# Editing a nanobody against an Hsp90 activator homologue

The target is an Activator of Hsp90 ATPase homologue 1/2-like C-terminal domain-containing protein from Propionibacteriales, possibly just one domain of it.

Target sequence: MDTSPIVHELTLTCTPDHAFEVFTSRIGEWWDPQYSGNPETLTSVTIDPRMRGQITERHSDGSEHDWGEVIAWDPPAKVAFSFTLAQDRTVPSVVRATFVPSDEGTRMTFEHDGWNELNAEARGKFNEWPHLLERFVEATR

Starting nanobody: QLQLVESGGGLVQAGGSMRLSCAASRNIASYGVGWHRQAPGKQRELVAKIGIRSTDYADSVKGRFTISRDNTKNTVYLQMNSLKVEDTAVYYCAAFRFSEIEPYWGQGTQVTVSS

A model of the two together, with the target as the first chain:
């Protein structure tokens, strides 16, 4: 049973403000529908930009599914939200992104954490973050 | 409901090879699929998995086992080479997608590696 954080480090050529905006306000542009409740009907993914703001996927039939809520909102440096996509909603994990200025632009740390004995089995579903993060990087350009 | 049927198990001498198949009752192109094994008296462990864009292996089988899929046959394979006695277990396939919390499981196939 692995409860360690899933961690990815990225070097971005844009400002922390831009990286934060693309990661949050524009998440629906880079999120791949294959990682949603229904790839054929997904119309949007949004993050309400505030503490306790909802992260929501929306579908063409009008249905909505919340993934979680914002638990840290510190633009442009940090966002975190609880996360239940494909998970038991009573034992969420946590997604965190931090953006630090660097000589080349921005150093980003992405973490998918909050694993414990109650939810660790679901951790194995989340080994394709590199694909999603590559789409995010492309959206920053 | 998705049904999974494993096949290809049996008895093999150490050093030998065997290919397991996991046949699905419908299209699984959007599913992640894992092979798990359970030896007597031990907890079930993930051996290999194939996602939409990735593969991953337990350290104990890296370089010896290869997972692959043929979506035209709705089938996932586990090629097991250089088999060791400690590979003896019941092997299960499991499939999941992001619309569902719980994976679907097959009934398992026995692999026995004799020295």
């Amino acid at each position: 049973m692995d409860t360690s954080p899933i961690v990815h480090e990225l070097t971005l050529t844009c400002t922390p403000d831009h990286a934060f905006e693309v990661f949050t306000s524009r998440i629906g542009e880079w999120w791949d529908p294959q990682y949603s409740g229904n790839p054929e009907t997904l119309t949007s993914v949004t993050i309400d930009p505030r503490m306790r703001g909802q992260i929501t996927e929306r579908h063409s039939d009008g249905s909505e599914h919340d993934w979680g809520e914002v638990i840290a909102w510190d633009p442009p440096a940090k966002v975190a939200f609880s996360f239940t996509l494909a998970q038991d909603r009573t034992v969420p994990s946590v997604v965190r992104a931090t953006f630090v200025p660097s000589d080349e632009g921005t150093r980003m740390t992405f973490e998918h954490d909050g694993w414990n004995e109650l939810n660790a089995e679901a951790r194995g579903k989340f080994n394709e973050w590199p694909h999603l993060l590559e789409r995010f990087v492309e959206a920053t350009r | 409901q998705l049904q999974l049927v494993e096949s290809g198990g049996g008895l093999v001498q150490a050093g030998g090879s065997m290919r397991l198949s996991c046949a699905a009752s419908r299209n699984i192109a959007s599913y992640g699929v894992g092979w798990h094994r359970q030896a007597p008296g031990k907890q079930r462990e993930l051996v290999a998995k194939i996602g939409i864009r990735s593969t991953d292996y337990a350290d104990s089988v890296k370089g010896r086992f290869t997972i692959s899929r043929d979506n035209t046959k709705n089938t996932v394979y586990l090629q097991m080479n250089s088999l060791k006695v400690e590979d003896t277990a019941v092997y299960y396939c499991a499939a999941f997608r992001f619309s569902e919390i719980e994976p679907y499981w097959g009934q398992g196939t026995q692999v026995t590696v004799s020295s």

Every structure and binding outcome here is computed rather than measured. Numbering runs sequentially along each chain, without an antibody scheme.

The nanobody sits on the target through two loops. In CDR2, Lys49 hydrogen-bonds to target Gly124, while Ile52, Arg53 and Ser54 gather around target Glu128. CDR3 lies against target loops carrying Tyr35, Ala86 and Lys125. Each candidate is built from and compared with the reference, the best design so far.

## S54Y and D56H

Binder Ser54 hydrogen-bonds to target Glu128 through both backbone and side chain, while binder Asp56 grazes target Asn127. Looking at S54Y with D56H, the predicted binding verdict is strongly unfavorable.

No reliable pose emerges. Tyrosine may be too bulky for serine's place, though either edit could be responsible.

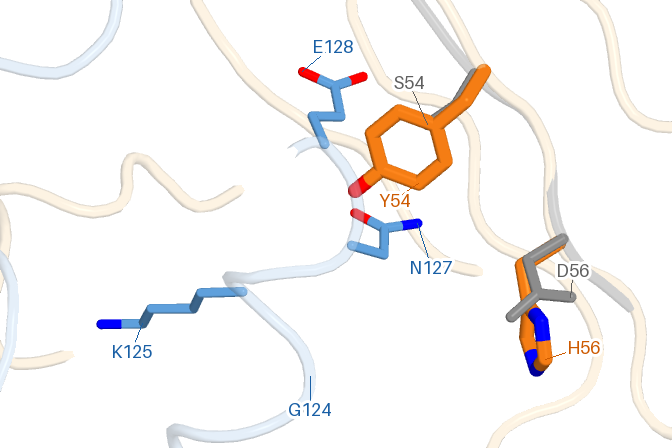
S54Y and D56H overlaid on the reference pose, with old side chains gray, new ones orange, and target residues, including Asn127 and Glu128, blue. Throughout, dashed lines are the polar contacts of just the one model drawn; the description keeps to bonds found in a majority of the models.

## R53S and I101N

Binder Arg53 forms a salt bridge with target Asp32 and hydrogen bonds with Glu128 and His131. In CDR3, Ile101 contacts target Gln87 and Lys125. Relative to the reference, R53S with I101N greatly weakens the predicted association.

The model finds no convincing placement, possibly because serine lacks arginine's reach.

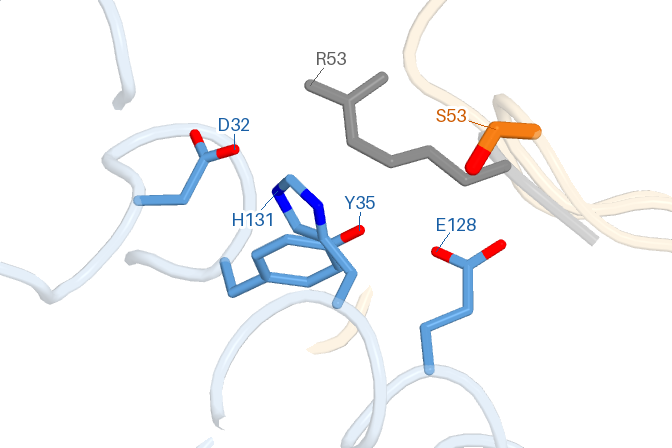
R53S overlaid on the reference pose near target Asp32, Glu128 and His131.

## G51L and I101S

In CDR2, Gly51 only brushes target Glu128, while binder Ile101 rests on target Gln87. Flagging G51L with I101S: probably tighter than the reference, by prediction. Both edits carry forward.

Leu51 packs against target Lys125 and Glu128, plausibly filling empty space. Ser101 still meets target Gln87 but loses a backbone hydrogen bond to Lys125.

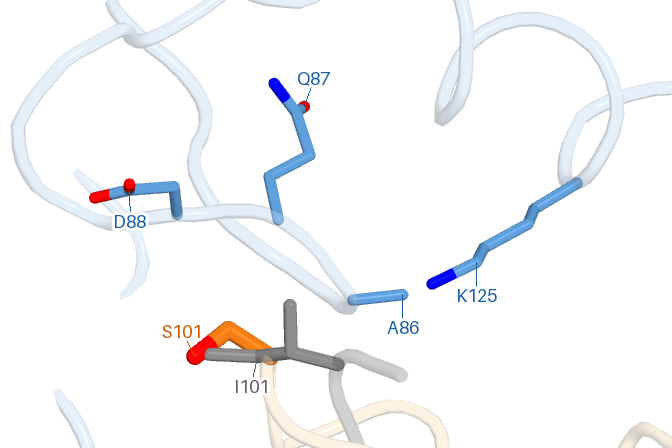
I101S beside target Gln87 and Lys125.

## R53Y and S54Y

Binder Arg53 and Ser54 both hold target Glu128, and the arginine also bonds to target Asp32, Tyr35 and His131. In terms of predicted binding, R53Y with S54Y is a large step backward.

The pose becomes uncertain. Two adjacent rings may crowd this polar network.

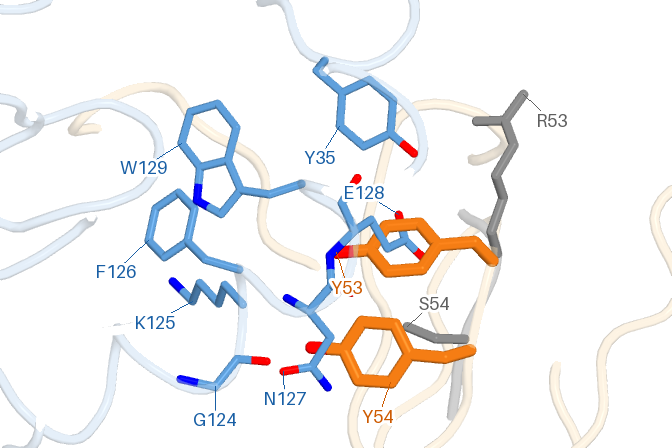
R53Y and S54Y overlaid on the reference pose near target Tyr35 and Glu128.

## S30A and L51G

In CDR1, Ser30 touches target Pro39, while binder Leu51 lies against target Lys125 and Glu128. For modelled binding, S30A with L51G is highly detrimental.

No dependable pose results. Lost leucine packing is a likely contributor, although the starting design does dock with glycine here.

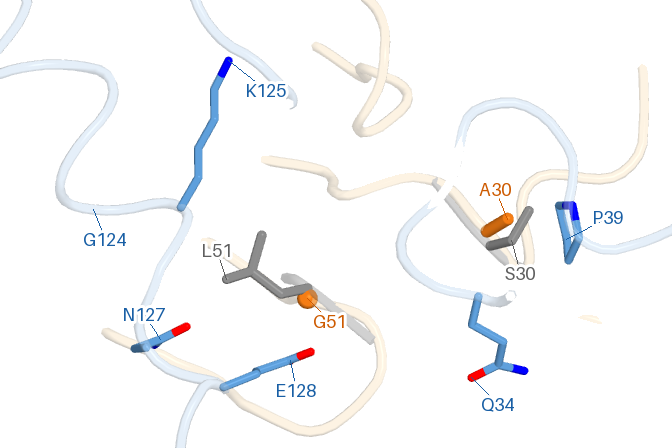
L51G and S30A with target Pro39, Lys125 and Glu128.

## S30T and L51I

The same binder residues, Ser30 on target Pro39 and Leu51 on target Lys125 and Glu128, change to close relatives. Looking at S30T with L51I, the computed binding verdict is unfavorable.

Thr30 keeps its contact, but Ile51 only skims the target, and binder Phe96 loses its packing. Isoleucine branches nearer the backbone than leucine, which may fit this space poorly.

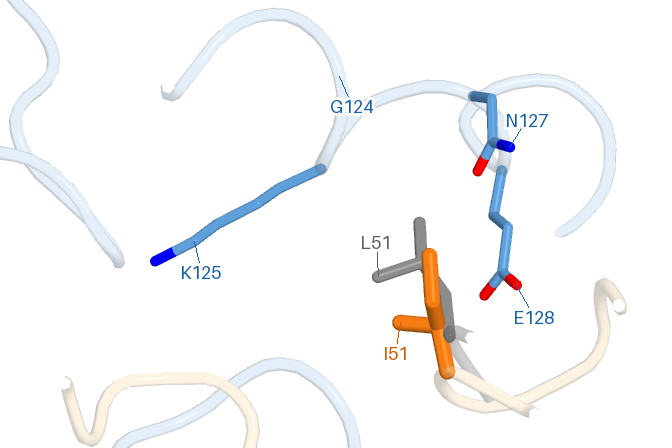
L51I beside target Lys125, Asn127 and Glu128.

## I52Y and S54Y

Binder Ile52 nestles against target Gln34 and Tyr35 and, like binder Ser54, hydrogen-bonds to target Glu128. Relative to the reference, I52Y with S54Y sharply weakens the modelled association.

The placement is unresolved. That recurring result casts suspicion on S54Y, though it is never tested alone.

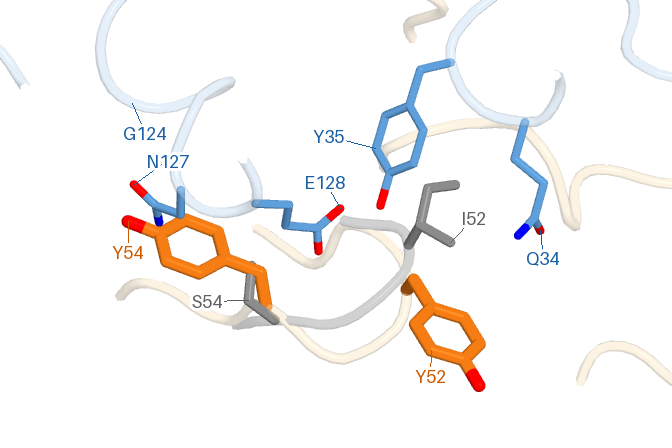
I52Y and S54Y overlaid on the reference pose near target Gln34, Tyr35 and Glu128.

## E100Q and P103D

In CDR3, Glu100 grazes target Ala86 and Gln87, and Pro103 makes no lasting contact. Flagging E100Q with P103D: expected to be much tighter than the reference. Both edits carry forward.

Asp103 forms a salt bridge with target Lys125, while Gln100 remains peripheral. The new charge pair is the likeliest explanation, though removing glutamate's charge may also help. The gain comes despite binder Arg53 losing its bridge to target Asp32.

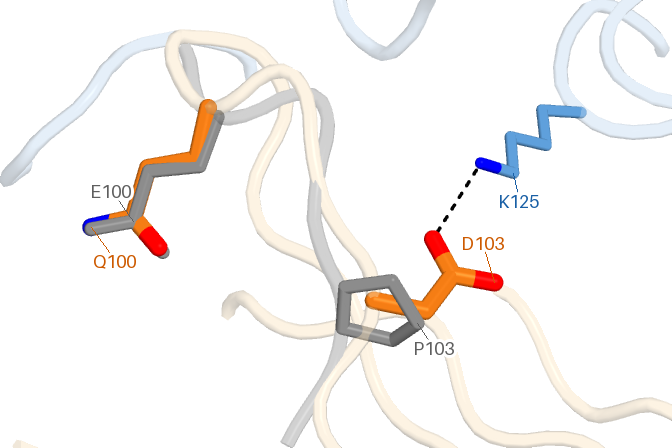
E100Q and P103D with target Lys125.

## R97T and F98Y

Binder Arg97 hydrogen-bonds to the backbone of target Gly37. Its neighbor Phe98 sits against target Tyr35 and Phe126. In terms of predicted binding, R97T with F98Y is neither a gain nor a loss, so the reference stays.

Tyr98 adds a hydrogen bond to the backbone of target Lys125, while Thr97 loses arginine's bond. The effects may cancel.

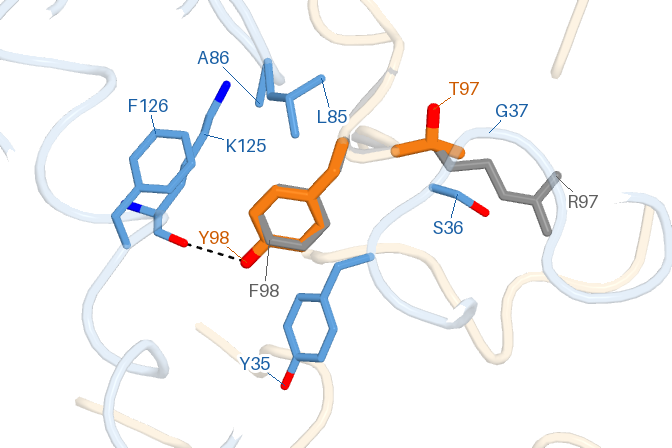
F98Y and R97T with target Tyr35, Gly37, Lys125 and Phe126.

## L51F and F98I

Binder Leu51 now rests on target Asn127 and Glu128, and binder Phe98 on target Tyr35 and Phe126. For predicted binding, L51F with F98I is detrimental.

Phe51 trades target Asn127 for Tyr35, Ile98 trades target Phe126 for Leu85, and binder Ser99 loses its hydrogen bonds. A ring at position 98 may span the target's aromatic residues better.

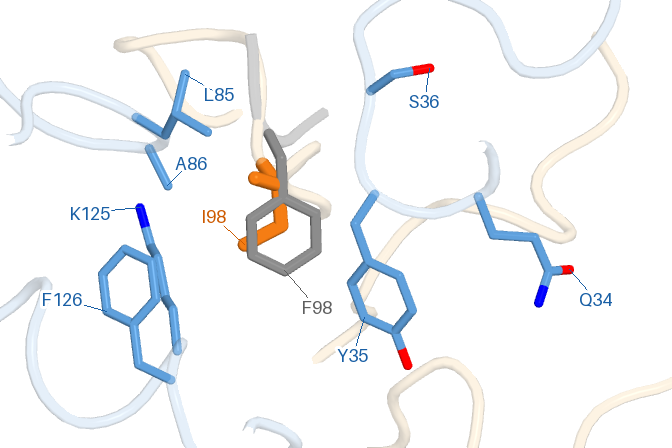
F98I among target Tyr35, Leu85 and Phe126.

## S54H and S99L

Binder Ser54 holds target Glu128, while binder Ser99 hydrogen-bonds to target Gly37 and Glu57. Looking at S54H with S99L, the modelled binding verdict is unfavorable.

His54 preserves serine's contacts. Leu99 touches target Gly37, Glu57 and His65 without hydrogen bonding, so the cost may come from replacing a hydroxyl with hydrocarbon beside an acid.

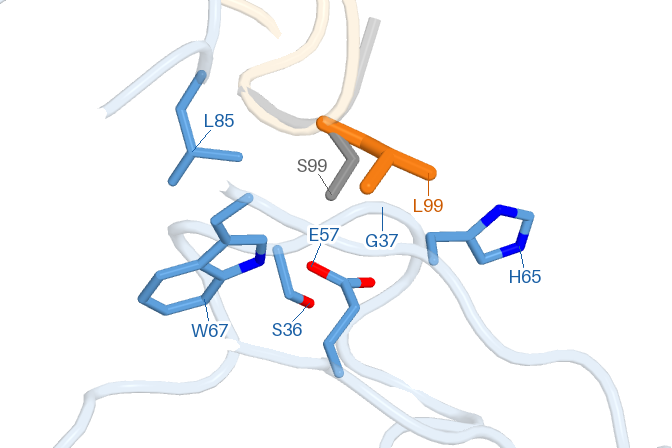
S99L beside target Gly37, Glu57 and His65.

## F98Y and S101N

Binder Phe98 leans on target Tyr35 and Phe126, while binder Ser101 now hardly reaches target Gln87, Asp88 and Arg89. Relative to the reference, F98Y with S101N strengthens the predicted association. Both edits carry forward.

Tyr98 keeps the aromatic packing and bonds to the backbone of target Lys125. Asn101 hydrogen-bonds to target Arg89 and the backbones of Thr84 and Gln87. Since F98Y with R97T is neutral, the difference probably reflects asparagine's amide, the retained Arg97, or both.

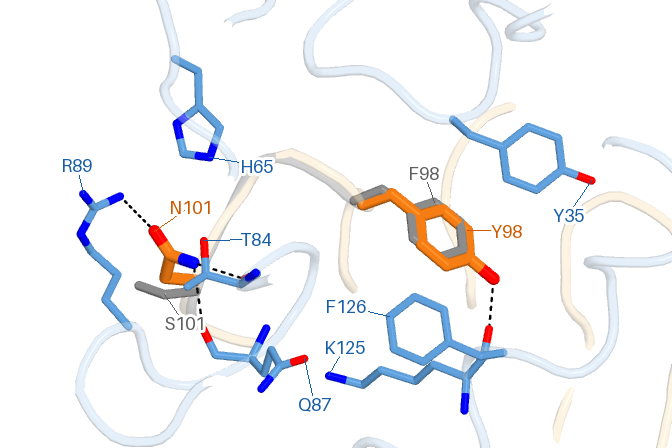
F98Y and S101N with target Tyr35, Thr84, Gln87, Arg89 and Lys125.

## S30F and D56N

Binder Ser30 touches target Pro39, and binder Asp56 has no stable partner. Flagging S30F with D56N: probably indistinguishable from the reference in predicted binding. Neither edit is kept.

Phe30 stays on the proline, and Asn56 gains a hydrogen bond to target Asn127. The contacts do not explain why this brings no benefit.

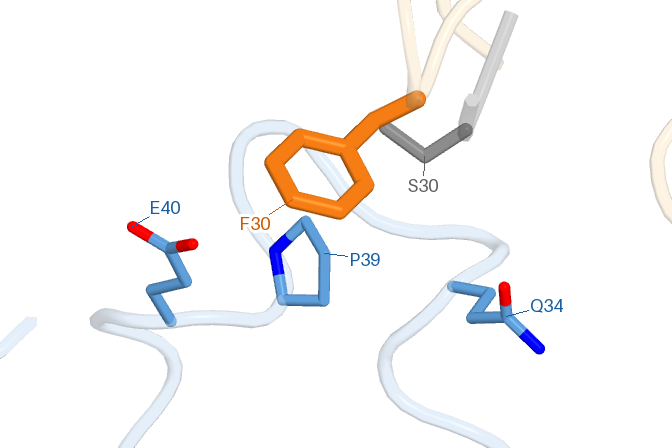
S30F near target Gln34, Pro39 and Glu40.

## A29V and F96D

In CDR1, Ala29 brushes target Gln34, and in CDR3, Phe96 presses against target Ala86 and Lys125. In terms of computed binding, A29V with F96D is a major step backward.

Val29 stays marginal, and Asp96 gains a salt bridge to target Lys125. However, binder Tyr98 loses target Phe126, and binder Ser99 loses target Glu57 and His65. The phenyl ring may brace CDR3 in a way a charge pair cannot.

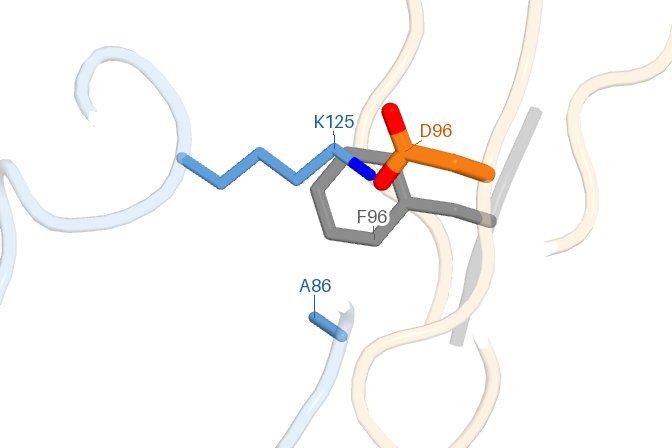
F96D beside target Ala86 and Lys125.

## I52F and Y98P

Binder Ile52 and Tyr98 both contact target Tyr35, and Tyr98 also pairs its backbone with that of target Ala86. For predicted binding, I52F with Y98P is severely detrimental.

No trustworthy pose appears. Proline lacks both an aromatic ring and a backbone NH, and phenylalanine may crowd position 52, so either could disrupt docking.

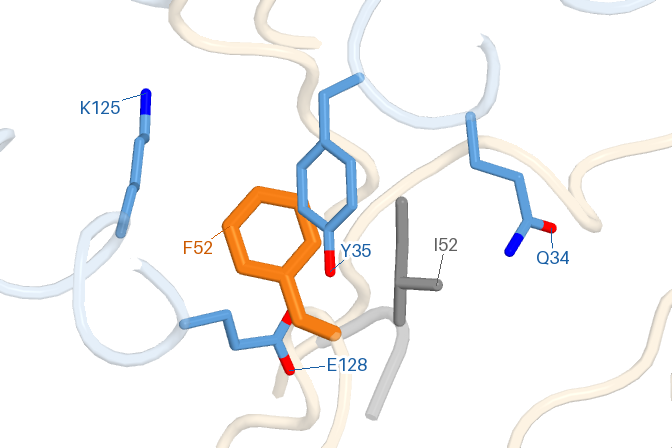
I52F overlaid on the reference pose near target Gln34 and Tyr35.

## R97H and D103W

Binder Arg97 bonds to target Gly37, and binder Asp103 pairs with target Lys125. Looking at R97H with D103W, the predicted binding verdict is strongly unfavorable.

His97 makes only glancing contact. Trp103 lies against target Glu121 and Lys125 but cannot form the salt bridge. Its bulk apparently fails to repay the lost polar interactions.

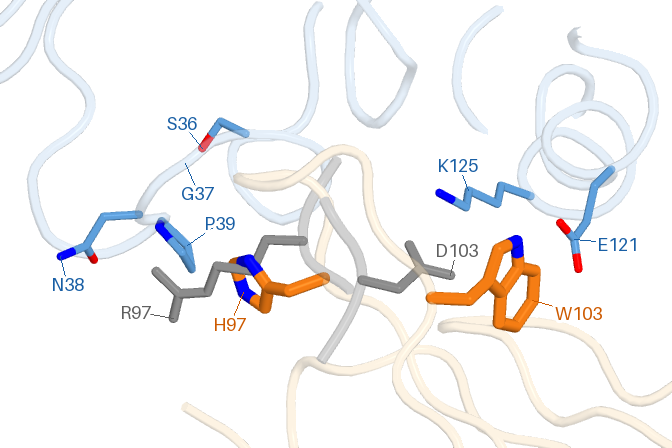
R97H and D103W with target Gly37, Glu121 and Lys125.

## What this target wants

The best design carries G51L, F98Y, E100Q, I101N (by way of serine) and P103D, and is predicted to bind far better than the start. I101N also appears in a poor candidate alongside R53S, a reminder that a pair's result need not apply to each edit.

Final sequence: QLQLVESGGGLVQAGGSMRLSCAASRNIASYGVGWHRQAPGKQRELVAKILIRSTDYADSVKGRFTISRDNTKNTVYLQMNSLKVEDTAVYYCAAFRYSQNEDYWGQGTQVTVSS

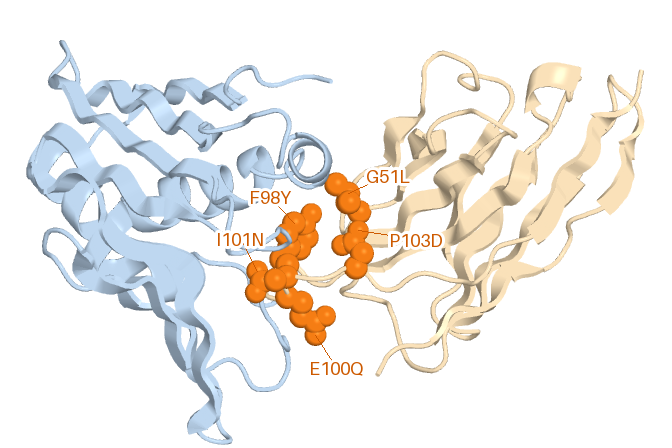
The final complex, with the target pale blue, the binder pale orange, and side chains that differ from the start as orange spheres.

In CDR2, the predictions favor surrounding target Glu128 with the backbones of Ile52, Arg53 and a small Ser54, with leucine packing at position 51.

In CDR3, they favor aromatic Phe96 and Tyr98 against target Lys125, with acidic Asp103 meeting its charge. Polar side chains secure the neighboring surface: Arg97 to target Gly37, Ser99 to target Glu57, and Asn101 to the target loop from Thr84 to Arg89. Binder positions 30 and 56 look more tolerant.

With the caveat that every edit comes paired, the predictions argue against aromatic rings at binder positions 51 to 54, removing the rings at 96 or 98, and trading the polar contacts at 99 or 103 for hydrophobic bulk.